# Designing a minibinder against a winged helix-turn-helix domain

How can a small protein grip a surface that mixes long, charged side chains with exposed backbone and scattered nonpolar groups? That was the problem posed by this site on a winged helix-turn-helix domain-containing protein from Lactobacillales. Arginines and lysines sat beside tyrosines, leucines and a proline, and burying any polar group among them would carry a cost unless it found a partner.

Target sequence: MEIYPDRKQVLKKGVEVDLTPTEYALLFLLASHPKQLFSRDQLLDAVKGLDFDGTDRIIDTHIKNLRQKIEGDKRNPHYILTAYGTGYRFGGQK

Starting minibinder sequence: MVRFNAVDSKGRVYEIEILSVKRDKDSITAYARVRFKGEIWNLEYVVKPPFTARKVAYALFEMLSQLMDDPDDLRPDEEGIEKLDKFLQ

Co-folded model of the target and the binder:
Amino acid sequence: MEIYPDRKQVLKKGVEVDLTPTEYALLFLLASHPKQLFSRDQLLDAVKGLDFDGTDRIIDTHIKNLRQKIEGDKRNPHYILTAYGTGYRFGGQK
Amino acid sequence: MVRFNAVDSKGRVYEIEILSVKRDKDSITAYARVRFKGEIWNLEYVVKPPFTARKVAYALFEMLSQLMDDPDDLRPDEEGIEKLDKFLQ
Repeated sequence: MEIYPDRKQVLKKGVEVDLTPTEYALLFLLASHPKQLFSRDQLLDAVKGLDFDGTDRIIDTHIKNLRQKIEGDKRNPHYILTAYGTGYRFGGQK
Repeated sequence: MVRFNAVDSKGRVYEIEILSVKRDKDSITAYARVRFKGEIWNLEYVVKPPFTARKVAYALFEMLSQLMDDPDDLRPDEEGIEKLDKFLQ
């Protein structure tokens, strides 16, 4: 998976993945800090103004949709990791 | 390795194996295999202190609920929780 910040583009095996602005912002933030665990509030603050609805459940929905677009085998996900009650972390290489 | 079952709100049974845990700075990364409806899911997820059996189990359940549309109110069996607690020590 390749991320091109200049044009806010994500490619997977050479094919563009169509992300919403919120999905891209979440992926970019997580991938830019691969060892950092982000709370739902931190993620919400980072995407505030893109697709604001004001709840932690909004973040969970965006993460679910993002996973569906970037995780190749749903039964073996590895880009986005969940931490119960806390938030999310990038699990990809690097 | 620890094996236990979890049951969702519809009474469906998930067979769970916690294969290993890897400690990082102030968290652990757990590696689990879940068998459900004849399919095998290989999952990696994060646990923050305290590293209790319930926290390890419910972190997995939260990840499952985002990957699968149906699991709701997953609950582990209590014998499995005691095995998992011993494994984490």

The 89-residue binder initially laid its fourth strand along the target from R75 to Y84, while its first helix faced target R40, R67, Y84 and Y88. Each step made replacements in the binder, always on the best design so far. All complexes were modeled, so the structures and binding outcomes are predictions and were not measured.

## The loops and helix near target L37 and Y84

Step 1 combined S27Y and A59G, giving a far better predicted binder. Binder S27, in a loop, had made no steady contact, whereas tyrosine lay against target L37 and R89 and hydrogen-bonded to R89. In the helix, G59 gave up most of alanine's contact with target Y84. Binder V46 left target R89 but gained contact with L37 and a backbone hydrogen bond to Y84. The tyrosine may have added an anchor while glycine let the strand settle closer, but their contributions were not separated. Both were carried forward.

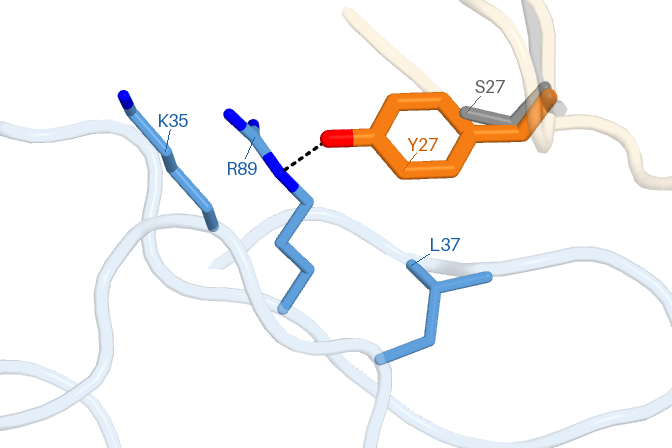
S27Y beside target K35, L37 and R89, with the old side chain in gray, the new one in orange and target residues in blue. Each close-up shows one of several predicted models, with close polar atoms joined by dashes; the text goes by what most predictions agree on, which may be fewer bonds.

In step 2, K55R left expected affinity about the same. Either side chain at this helix position rested against target Y84, while binder Y27 lost its packing against target R89. One long, positive side chain apparently served as well as the other, and lysine stayed.

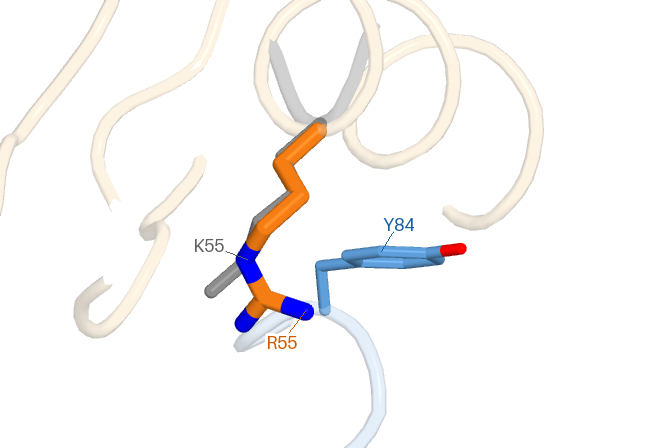
K55R next to target Y84.

K48P, in step 3, made the design more likely to bind, by the model. The lysine, in the loop after the fourth strand, had touched target L37 and T86; proline instead met the ring of Y84. Although binder Y27 and V46 lost some packing, proline may have compensated by stiffening the loop and offering a compact nonpolar surface. It was kept.

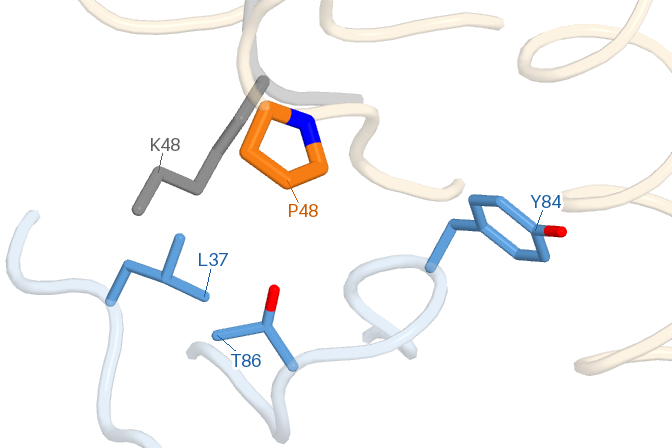
K48P with target L37, Y84 and T86.

Step 4 introduced Y58R and produced a poorer predicted binder. Both residues lay against target Y84 from the helix, and binder Y27 even regained its packing on target R89. These contacts did not explain the decline. Tyrosine was retained.

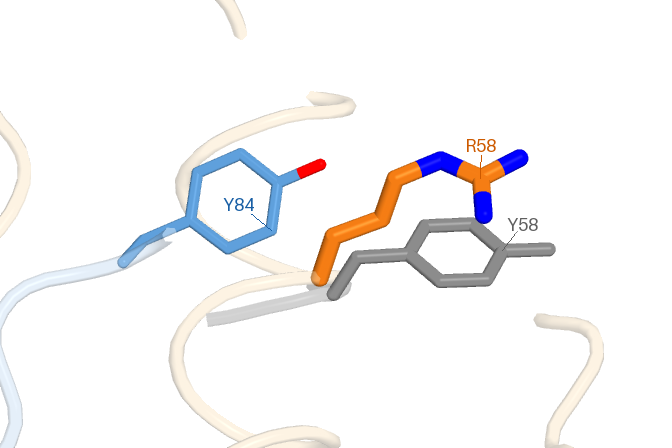
Y58R alongside target Y84.

## The fourth strand and outlying charges

Step 5 replaced consecutive strand residues with N42R, L43T and E44M, and the result was far less likely to bind, by the model. Binder N42 had paired with the backbone of target R75 and hydrogen-bonded to N76. Binder L43 had covered target P77, while E44 touched L81 and formed a salt bridge with K94. The variant could not be placed reliably on the target, so its contacts were unknown. Adding positive charge near a basic loop may have contributed, but no single replacement could be blamed. The set was discarded.

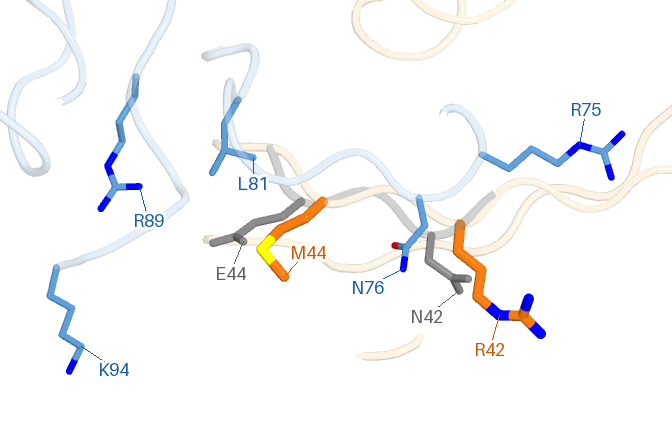
N42R and E44M with target R75, N76, L81, R89 and K94.

The combination of D24E, K37E and K55R in step 6 was expected to enhance affinity. Binder loop positions 24 and 37 had no steady target contact before or after. R55 touched target Y84 as lysine had, and binder Y27 packed against target R89 again. Since K55R alone had made little difference earlier, the gain may have involved the other replacements, perhaps through a more negative binder facing a basic site. The direct contacts did not settle this. All three entered the best design so far.

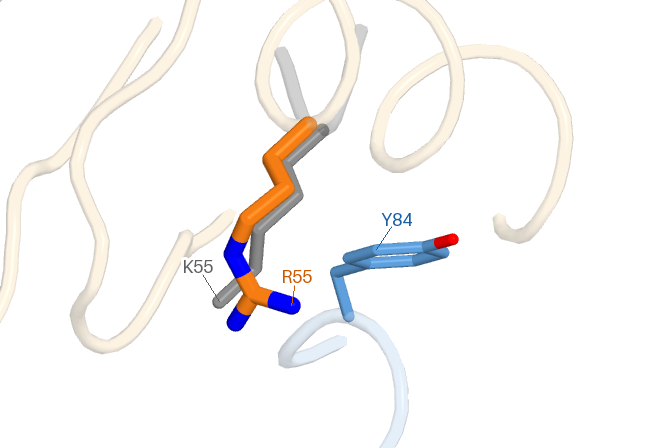
K55R beside target Y84.

## The helix face and its neighbors

Step 7 brought together I40Q, P48I and E62F, yielding a much poorer predicted binder. Binder position 40 only grazed target R75 in either form. I48 traded proline's packing on target L37 and Y84 for contact with G85 and T86 and a backbone hydrogen bond to Y84. In the helix, F62 still touched target T82 and Y84, but lacked glutamate's salt bridge to R40 and hydrogen bond to the G85 backbone. Binder Y27 also lost its hydrogen bonds. These polar losses offered a plausible explanation, and the set was dropped.

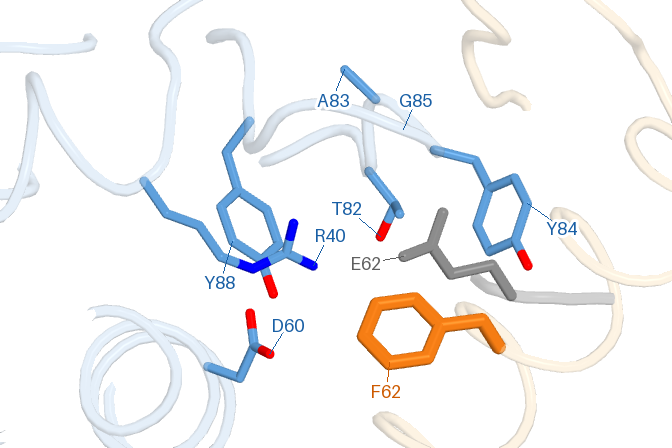
E62F among target R40, D60, T82, Y84, G85 and Y88.

A large reduction in affinity was also expected from step 8, which combined E39G, Y45W and E62D. Glycine removed the binder strand's salt bridge and most of its local packing with target R75. Binder position 45 stayed marginal to target T82. D62 kept the negative charge and touched target Y84, yet lost R40, T82 and G85, presumably because aspartate was too short. With both salt bridges gone together, the cost of each remained unknown. None of these replacements was kept.

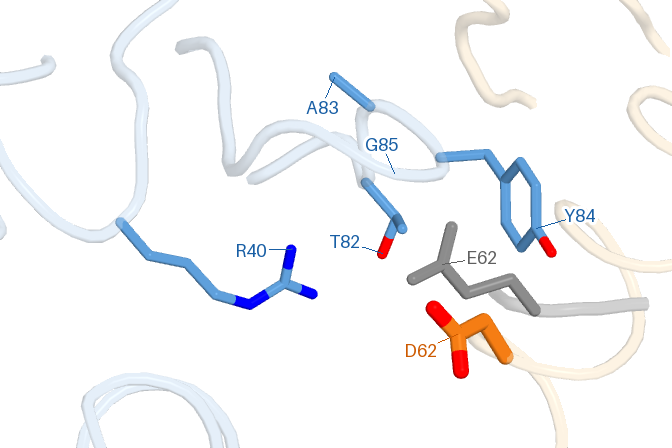
E62D with target R40, T82, Y84 and G85.

With Y27W and N42T, step 9 was less likely to bind, by the model. Tryptophan still covered target L37 and R89, but lacked the hydrogen bonds that tyrosine by then made to R89 and the K35 backbone. Threonine preserved the backbone pairing with target R75 while losing the bond to N76. Binder D69 also lost its salt bridge to target K74. Similar packing apparently could not make up for the missing polar contacts, and the pair was set aside.

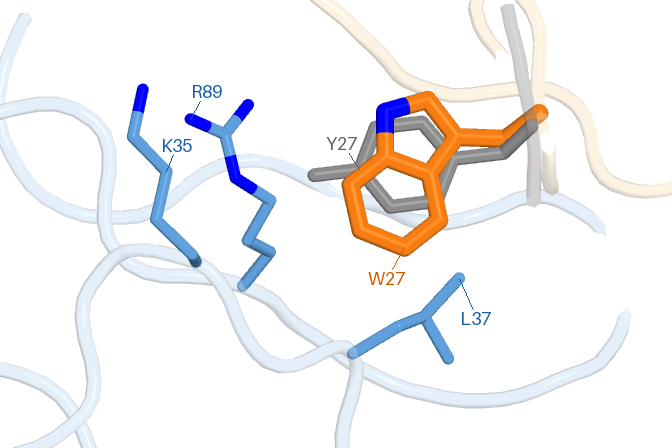
Y27W beside target K35, L37 and R89.

Q66L alone, in step 10, was expected to reduce affinity. Glutamine had reached from the binder helix to hydrogen-bond with target R67, T82 and Y88. Leucine touched target D60, T82 and Y88 but could bond with none of them. Placing a hydrocarbon against these polar groups probably left them poorly satisfied, and glutamine stayed.

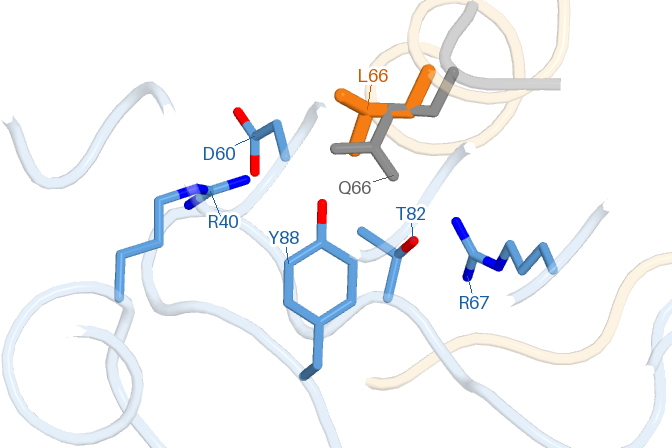
Q66L among target D60, R67, T82 and Y88.

Step 11 tested N42D, P48L and Q66H, which together made a far poorer predicted binder. The original residues had supplied hydrogen bonds to target R75 and N76, packing on L37 and Y84, and the polar network around Y88, respectively. No dependable binding arrangement emerged for the variant, leaving the cause unresolved. It was not carried forward.

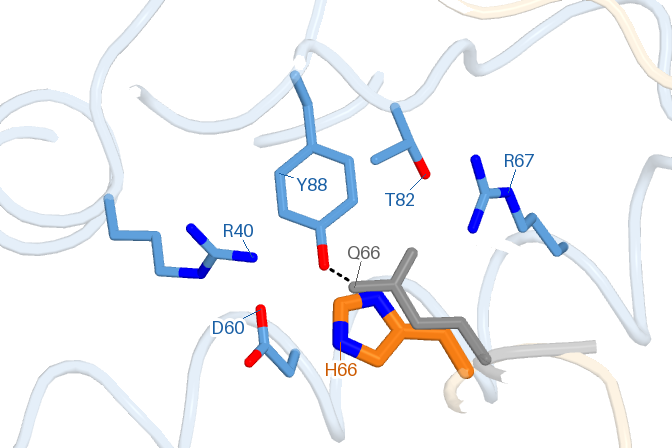
Q66H with target R40, D60, R67, T82 and Y88.

Y58K, in step 12, was about as likely to bind as the best design so far, by the model. Lysine maintained the contact with target Y84, although binder L67 lost touch with target R67. Thus neither losing the ring nor adding positive charge could alone explain the earlier Y58R result; arginine's particular shape may have mattered. The design kept Y58.

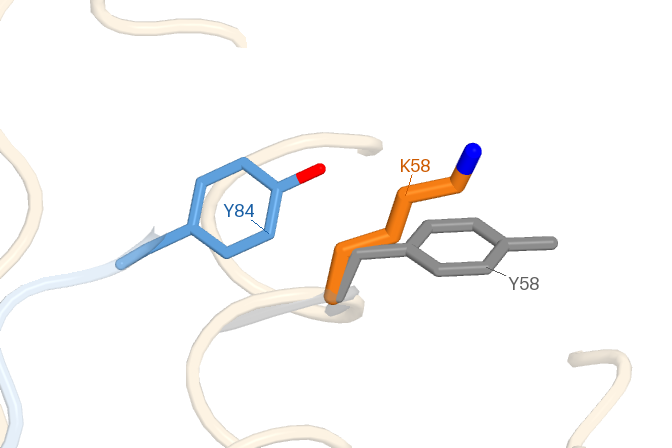
Y58K next to target Y84.

## The strand ends and adjoining loops

In step 13, V46Y gave a poorer predicted binder. Tyrosine preserved valine's backbone bonds to target T82 and Y84 and its packing on L81, A83 and R89, while adding contact with L37 and a hydrogen bond to R89. However, binder Y27 lost its bond to target K35 and its packing on R89, and binder P48 left target Y84. The larger ring seemed to compete with its neighbors, gaining contacts at their expense. Valine was retained.

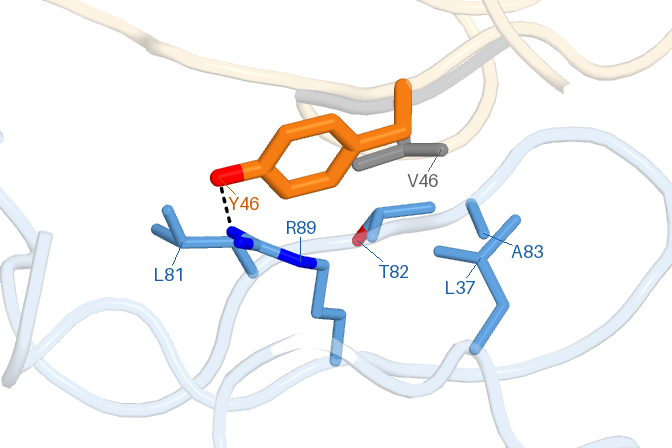
V46Y with target L37, L81, T82, A83 and R89.

Step 14 paired Y27F with P48L and was expected to reduce affinity. Without the hydroxyl, F27 touched only target L37, losing K35 and R89. L48 made a backbone bond to target Y84 and touched T86, resembling the earlier isoleucine, but gave up proline's packing. Binder E62 also lost its bond to target G85. Either the missing hydroxyl or the altered loop could have been responsible, and neither replacement was adopted.

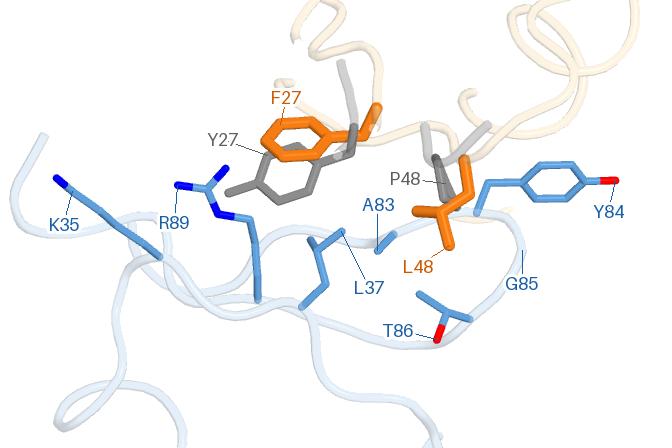
P48L and Y27F with target K35, L37, Y84, T86 and R89.

After T29V, E39M and L67H in step 15, the design was much less likely to bind, by the model. Binder position 29, in the third strand, remained peripheral to target R89. M39 lay along target R75 without forming a salt bridge. H67 kept leucine's contacts with target R67 and P77 and added K74, but binder W41 and D69 both lost their interactions with that lysine. A weakened hold on this basic loop was a plausible cause. The set was rejected.

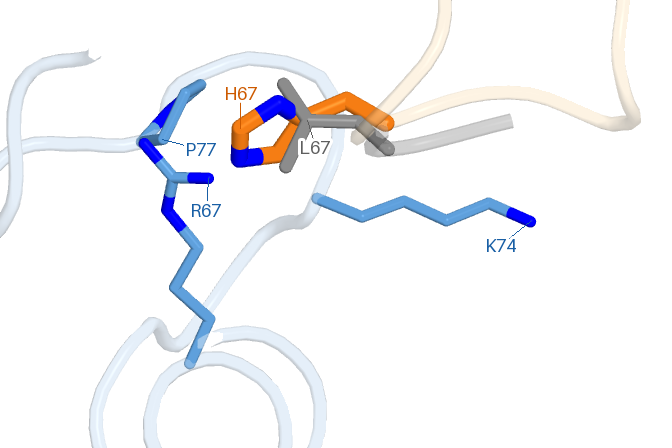
L67H beside target R67, K74 and P77.

## The helix and strand around target T82

E62I, the sole replacement in step 16, made a poorer predicted binder. Isoleucine touched target Y84 but lost R40, T82 and G85, while binder M63 and L67 also shed some packing. Together with the phenylalanine and aspartate variants, this suggested that the position needed both glutamate's charge and its reach. E62 remained.

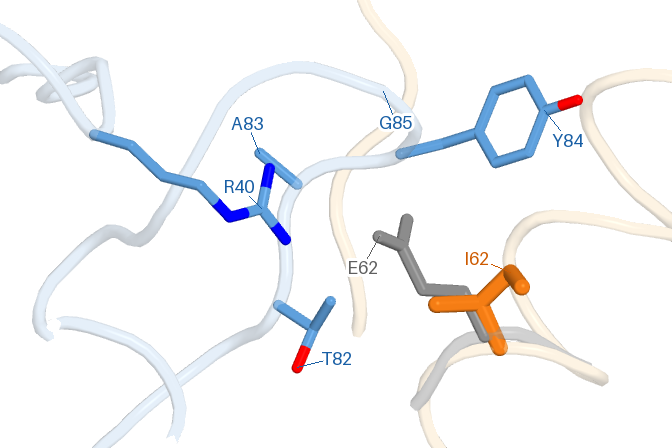
E62I with target R40, T82, Y84 and G85.

Step 17 combined N42L, E44L and Q66Y and was expected to reduce affinity sharply. It removed the binder side chains that had engaged target N76, L81 and the R67, T82 and Y88 cluster. The modeled placement was too uncertain to reveal new contacts. Exchanging polar groups for greasier ones may have been costly, and the variant was abandoned.

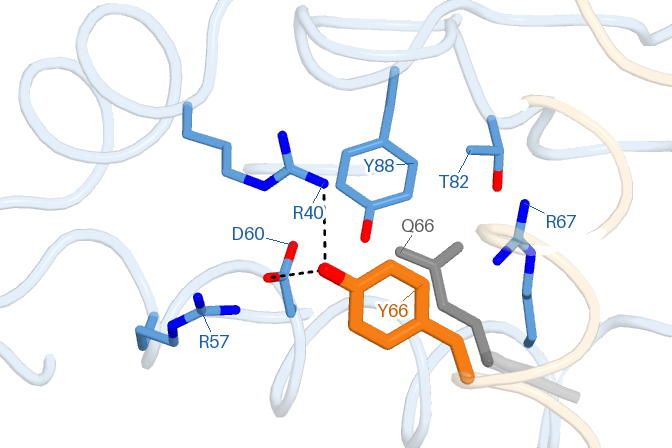
Q66Y with target R40, R57, D60, R67, T82 and Y88.

Y27E, Y45F and M63Q, in step 18, gave a far poorer predicted binder. E27 formed a salt bridge with target R89 but lost L37 and K35. F45, like tyrosine, scarcely reached target T82. In the helix, Q63 gained a hydrogen bond to the target T82 backbone but gave up methionine's contact with P77. The new polar interactions apparently did not repay the lost nonpolar packing, and the set was not kept.

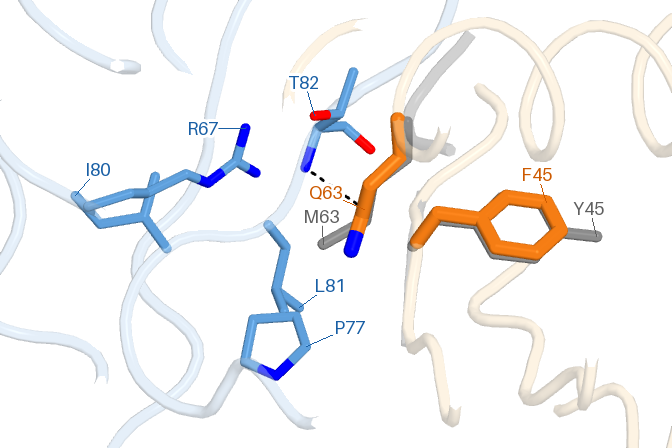
M63Q and Y45F with target R67, P77, I80, L81 and T82.

## The whole interface

The best design overall came from step 6 and carried D24E, S27Y, K37E, K48P, K55R and A59G. It was a far better predicted binder than the starting design, with a confidently modeled interface.

Final minibinder sequence: MVRFNAVDSKGRVYEIEILSVKREKDYITAYARVRFEGEIWNLEYVVPPPFTARRVAYGLFEMLSQLMDDPDDLRPDEEGIEKLDKFLQ

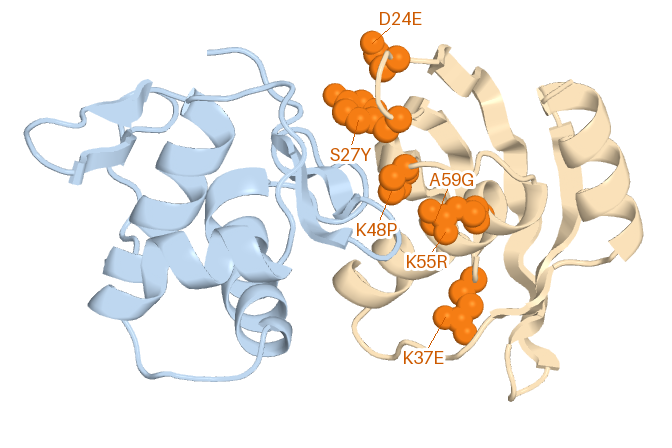
The whole final complex, with the target in pale blue, the binder in pale orange and side chains that differ from the start as orange spheres.

The predictions favored a binder strand paired with the target backbone through N42 and V46, with a compact side chain at 46. Beside it, they favored proline at 48 against target Y84 and tyrosine at 27, whose ring and hydroxyl together engaged target K35, L37 and R89. On the binder helix, single replacements supported glutamate at 62 for target R40 and G85, and glutamine at 66 for target R67, T82 and Y88. Binder position 55 accepted lysine or arginine, while 58 accepted tyrosine or lysine but fared worse with arginine.

Evidence from combined replacements was less specific. It favored keeping binder E39 and W41 against the target's basic K74 and R75 loop, N42 beside target N76, E44 against target L81, and nonpolar L43, M63 and L67 around target P77. Overall, the predictions argued against stripping polar partners from target arginines, crowding binder Y27, or trading established nonpolar packing for an isolated new polar contact.